Side-chain changes in a minibinder against a putative periplasmic protein

The starting design is a 71-residue minibinder that lays its second and third helices against a mostly helical surface of its target, a putative periplasmic protein from Gammaproteobacteria. All structures and binding outcomes here are predicted, not measured.

Target: MSQRDMNQCAGIDYKKAESELFRVITEINKLYKDEEKFLVNLEKSQRNWEAQLELDLDLKFPRAGDPMYYGSIFPMCYSGYKTRLTLQRIAFLKEWLIGSREGEVCSGSIMNEYYIKNAKE

Starting design: MDAGEAFIAALATEDSSKIMSAYFALAKKYPDADELIDLGVDLFEELVTNGPDSPRFQRLLKRFKEVNAAQ

Modelled complex:
């Protein structure tokens, strides 16, 4: 497998993560459509996360603007790190799709898991 | 500009942040338009995976425009 092939595979992995994030957000919007303040905060949280992602990429790869600095492996490394951070965001947001267990005292805005299961049917 | 038309315009930029922002506006404007909302996610997935020239993307886009016009 060439470096070009590995870079392409990493790019596909990121596209999959990006699509999954979008799908998770759309499912949250559907389940929580009556929760106006929560949805406003979800949008704000997402906008700020996108900004933080960019800053964290800059933190990790400060010389990314120099095409000669990191070499041919760089696209794979960059996409791999983007994917890692995006999967962390997905896991966090999936809490709102999984739902809270009965009796959970720190659930906040997260719906009870029983109600989420019934809404999906 | 209508929220559905704004979403279509955002797709043309291929900028995920702009597309996501337009999607939030679309979902807020039409919270009960399930088909439109579902088409939006399908359009994004197809766009990032196969690009705007994909036959499937073009079919989804046509359907999105039809459903949006009926709003």

Binder Ile19, Met20, Tyr23, Val41 and Phe44 gather around target Phe22, while binder Phe24 lies against target Ile25 and Leu42. Around them, the binder's serines form hydrogen bonds, and its acidic residues pair with target Arg23, Lys30 and Lys33. Each trial changes the current lead, initially this design, and is judged against it.

Is M20W likely to be a gain or a loss for binding? A predicted loss. Binder Met20, in helix 2, rests against target Phe22 and Ile25. Tryptophan also reaches target Leu21 and Gln46 and hydrogen bonds to Glu50, but binder Ser17 loses its own bond to Glu50, and binder Phe24 and Ile37 part from target Leu42 and Lys30, respectively. The bulky ring may unsettle the surrounding fit.

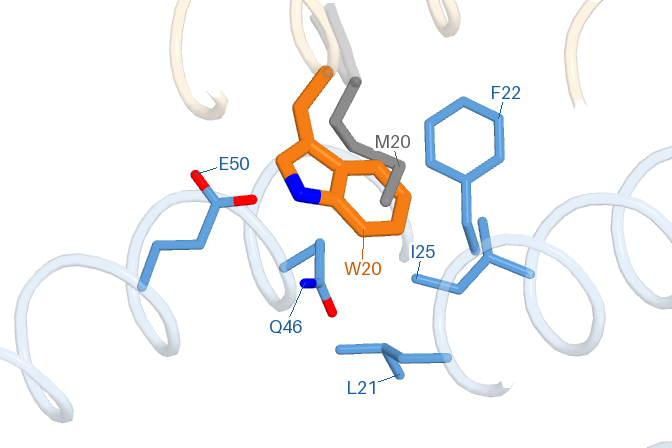
M20W with the old side chain in gray, the new in orange, and target Leu21, Phe22, Ile25, Gln46 and Glu50 in blue. Dashes in these pictures mark polar contacts in a single prediction; some don't hold up in repeat predictions, and the text doesn't count them.

Would you class predicted binding after F24S as increased, decreased or unchanged? Greatly decreased. Binder Phe24, in helix 2, spans target Ile25, Asn29, Leu42, Glu43 and Gln46. With serine, the binder cannot be placed reliably, perhaps because so small and polar a group cannot cover that patch.

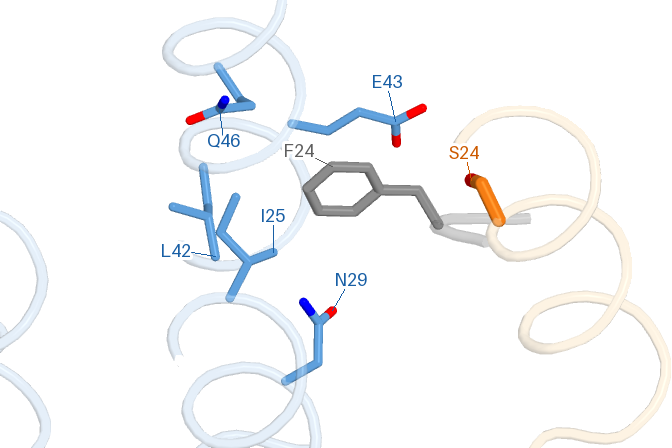
F24S with target Ile25, Asn29, Leu42, Glu43 and Gln46.

Does S17L improve complementarity with the target? No, predicted binding worsens sharply. Binder Ser17, early in helix 2, hydrogen bonds to target Glu50. Leucine still touches the glutamate but cannot donate that bond, probably leaving a charge poorly satisfied beside a nonpolar group.

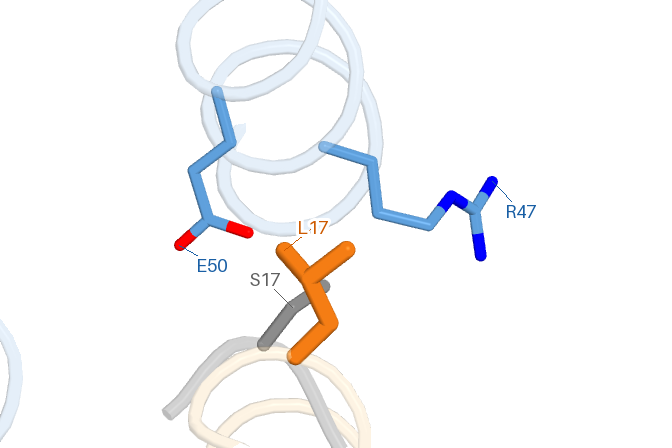
S17L with target Arg47 and Glu50.

Tighter or looser binding after T49M? Tighter, by prediction. Binder Thr49, in helix 3, only grazes target Lys15, whereas methionine lies along Lys15 and Lys16. Lysine has a long hydrocarbon stem beneath its charge, which plausibly suits a flexible nonpolar partner. This variant becomes the current lead, and Met49 is carried forward.

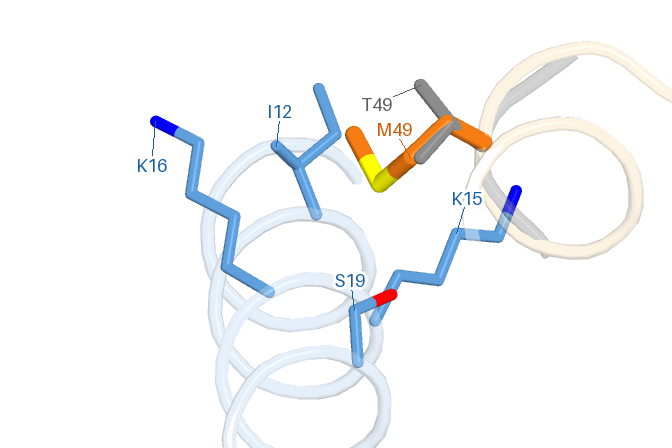
T49M with target Ile12, Lys15, Lys16 and Ser19.

Is modelled binding diminished in the D32P variant? Yes, diminished. Asp32, in a binder loop, forms a salt bridge with target Lys33; proline merely rests against Lys30 and Lys33. Binder Lys28 gains a bridge to target Glu43, but binder Ile19, Tyr23 and Ile37 lose interactions, suggesting that the stiffer loop shifts the helices.

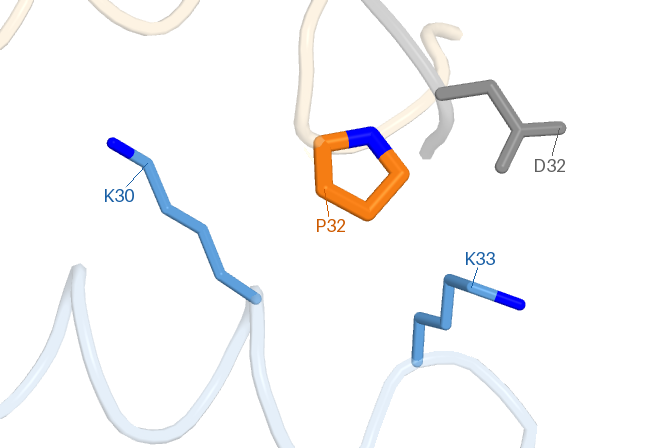
D32P with target Lys30 and Lys33.

What does F24S do to affinity now that the binder carries Met49? It lowers predicted affinity steeply. In the current lead, the ring meets target Ile25, Leu42, Glu43 and Gln46, and serine again leaves no trustworthy arrangement of the complex. The methionine apparently cannot compensate.

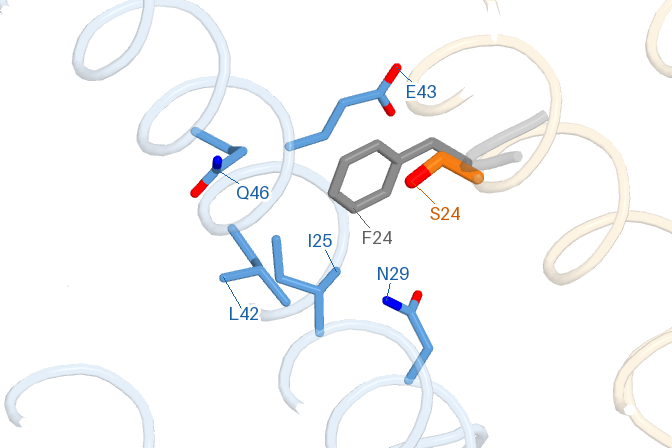
F24S beside target Ile25, Asn29, Leu42, Glu43 and Gln46.

Would you call E45L a gain or a loss? A large predicted loss. Binder Glu45, in helix 3, touches target Ser19 and pairs with Arg23. Leucine keeps Ser19 and reaches Phe22 but gives up the salt bridge. Binder Tyr23, Ile37 and Val41 also lose interactions, so the cost may extend beyond the missing charge.

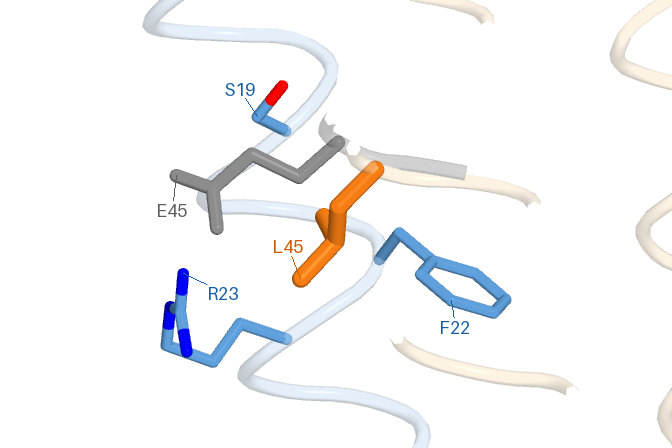
E45L with target Ser19, Phe22 and Arg23.

Is computed binding increased, decreased or unchanged by A27V? Essentially unchanged. Binder Ala27, in helix 2, touches target Asn29, and so does valine. The extra methyl groups find no new partner, and the current lead keeps alanine.

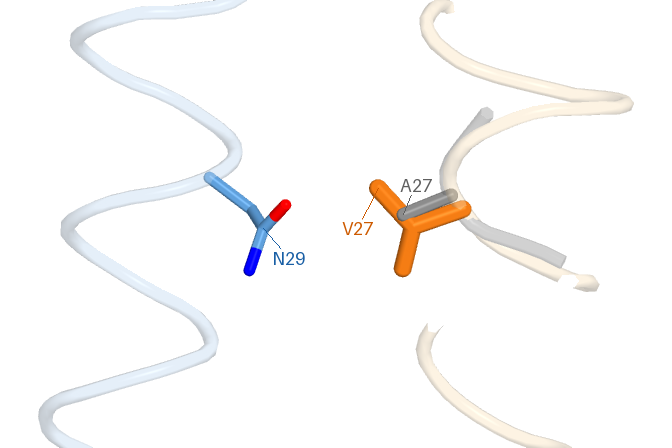
A27V with target Asn29.

Does D32Q make a better match to the target? No, predicted binding stays about level. Glutamine in the binder loop only brushes target Lys33, where aspartate made a salt bridge. Binder Asp34 now pairs with that lysine, which may offset the loss. The change is not kept.

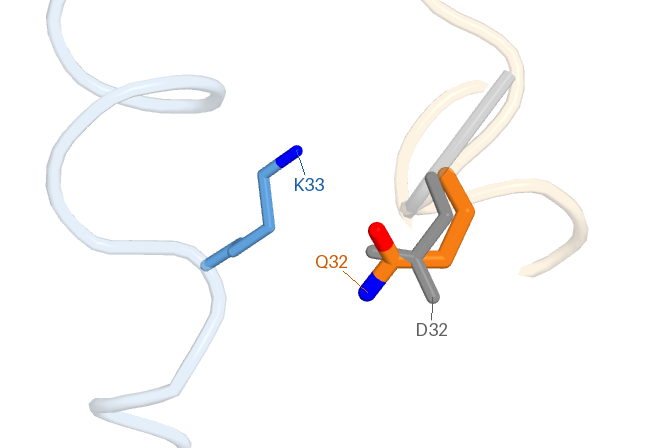
D32Q with target Lys33.

Should we expect tighter or looser binding after F24Q? Much looser, as modelled. Glutamine puts a flexible polar amide where the binder's ring met target Ile25, Leu42, Glu43 and Gln46, and no dependable complex emerges. Greater length than serine seems insufficient.

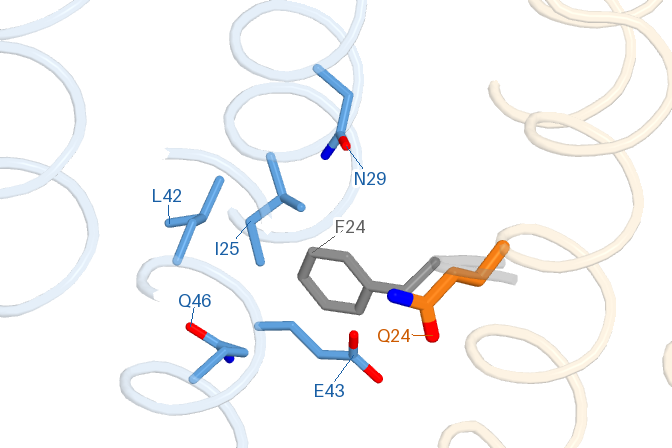
F24Q with target Ile25, Asn29, Leu42, Glu43 and Gln46.

Does F24T diminish predicted binding? Yes, severely. Threonine offers a methyl group, but probably too little reach to replace phenylalanine against target Ile25 and Leu42. The binder's placement is too uncertain to assign new contacts.

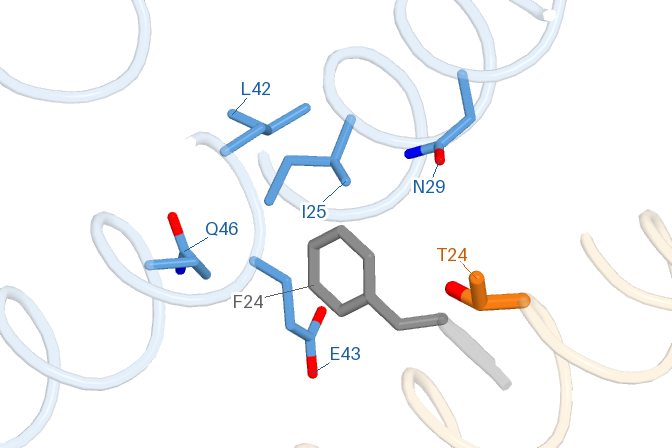
F24T with target Ile25, Asn29, Leu42, Glu43 and Gln46.

What does F24H do to computed affinity? Lowers it greatly. Histidine keeps a flat ring, but a smaller, more polar one than the phenylalanine that met target Ile25 and Leu42. The binder finds no convincing position, so aromatic character alone appears inadequate.

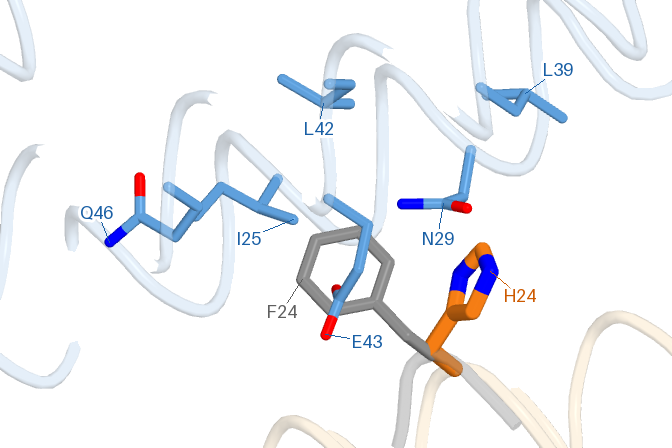
F24H with target Ile25, Asn29, Leu39, Leu42, Glu43 and Gln46.

Is M49Q a gain or a loss, in your view? A loss, by prediction. Binder Met49 lies along target Lys15 and Lys16; glutamine instead hydrogen bonds to target Ser19 and the backbone of Lys15. Binder Tyr23 loses its bond to target Thr26, and binder Phe44 leaves Ser19. The new polar bonds seem a poor trade for nonpolar contact.

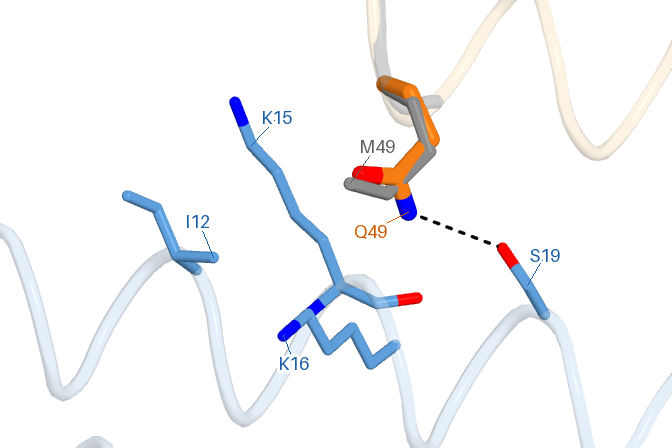
M49Q with target Ile12, Lys15, Lys16 and Ser19.

Does D42M leave predicted binding increased, decreased or unchanged? About unchanged. Binder Asp42, in helix 3, pairs with target Arg23, while methionine finds no lasting partner. That bridge looks dispensable, perhaps because binder Glu45 also serves the arginine. The current lead retains aspartate.

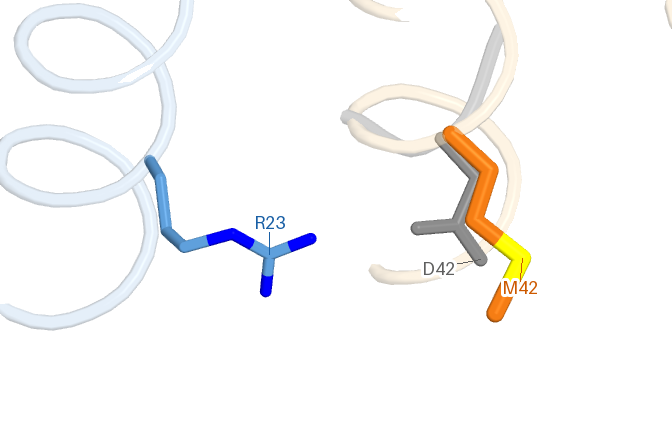
D42M with target Arg23.

Does I19H improve the fit at the interface? No, modelled binding is far worse. Binder Ile19, in helix 2, sits against target Phe22, which histidine scarcely reaches. Binder Phe7 gains contact with that ring, but binder Ser17 loses its bond to target Glu50. A polar ring may fit badly in this nonpolar cluster.

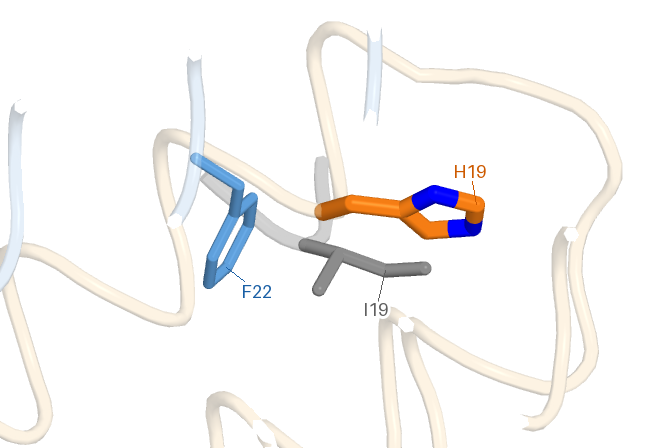
I19H with target Phe22.

Tighter or looser with F24Y? Far looser, in the prediction. Tyrosine adds only a hydroxyl to the binder ring that meets target Ile25, Leu42, Glu43 and Gln46, yet the complex can no longer be modelled with confidence. The site may lack room or a partner for that group.

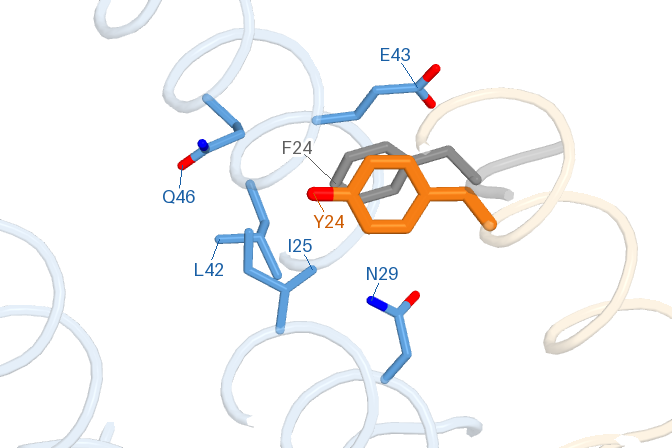
F24Y with target Ile25, Asn29, Leu42, Glu43 and Gln46.

Is expected binding diminished in the F44M variant? Yes, heavily. Binder Phe44, in helix 3, covers target Glu18, Ser19 and Phe22; methionine retains only Phe22. Binder Val48 gains contacts there, but binder Ile19 and Tyr23 leave Phe22. The broad ring may help organize the whole cluster.

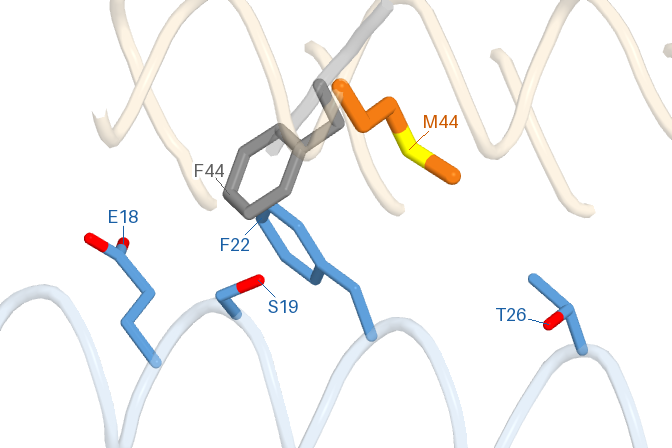
F44M with target Glu18, Ser19, Phe22 and Thr26.

What does M49A do to predicted affinity? Lowers it. Binder Met49 reaches target Lys15 and Lys16, whereas alanine makes no persistent contact. Together with threonine and glutamine, this suggests that the position benefits from both length and nonpolar character.

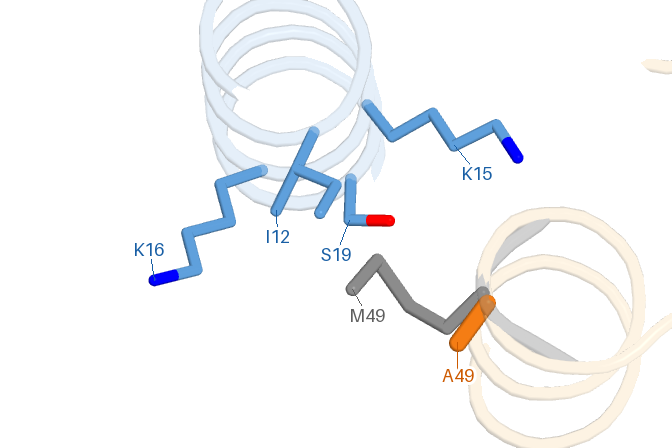
M49A with target Ile12, Lys15, Lys16 and Ser19.

Would you judge I37A a gain or a loss? A large predicted gain. Binder Ile37, in helix 3, touches target Lys30, as does alanine. Binder Phe7 now meets target Phe22, and binder Tyr23 and Phe24 reach target Asn29, while Tyr23's hydrogen bond to target Thr26 and binder Asp42's bridge to target Arg23 disappear. Less bulk may let the helices settle better, though the contacts alone do not explain so large an effect. The change is kept.

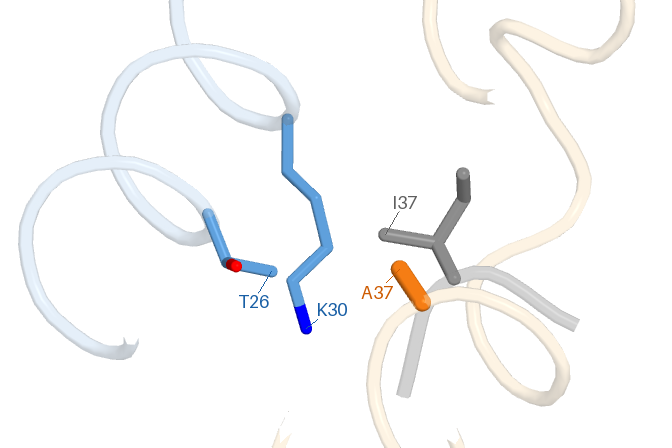
I37A with target Thr26 and Lys30.

The best design overall carries T49M and I37A. Its interface is confidently predicted, and it ranks far above the start.

Final design: MDAGEAFIAALATEDSSKIMSAYFALAKKYPDADELADLGVDLFEELVMNGPDSPRFQRLLKRFKEVNAAQ

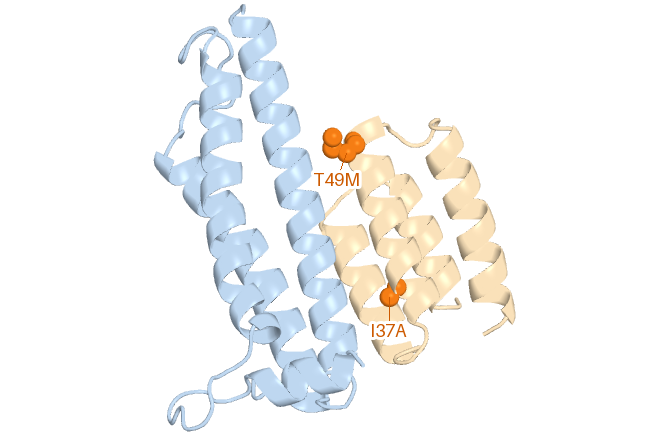
The final complex, with the target pale blue, the binder pale orange, and the side chains changed by I37A and T49M as orange spheres.

What, then, does this target want from a binder? The predictions favor a closely fitted nonpolar center. Binder position 24 calls for phenylalanine against target Ile25 and Leu42, since every replacement tried, even tyrosine, fares far worse. Around target Phe22, they favor binder Phe44 over methionine, Met20 over tryptophan, and Ile19 over histidine, although Ile19 is not a direct contact in the final complex. Toward the edges, they favor a long nonpolar side chain at binder position 49, beside target Lys15, and a small one at 37, beside target Lys30.

Among the binder's polar residues, the predictions favor keeping Ser17 as a hydrogen bond donor to target Glu50, and Glu45 near target Ser19, even though its bridge to target Arg23 is absent from the final complex. The salt bridges of binder Asp32 and Asp42 each appear expendable. The things to avoid in the binder are leucine at 17 or 45, proline in the loop at 32, and added bulk or polarity in the nonpolar center.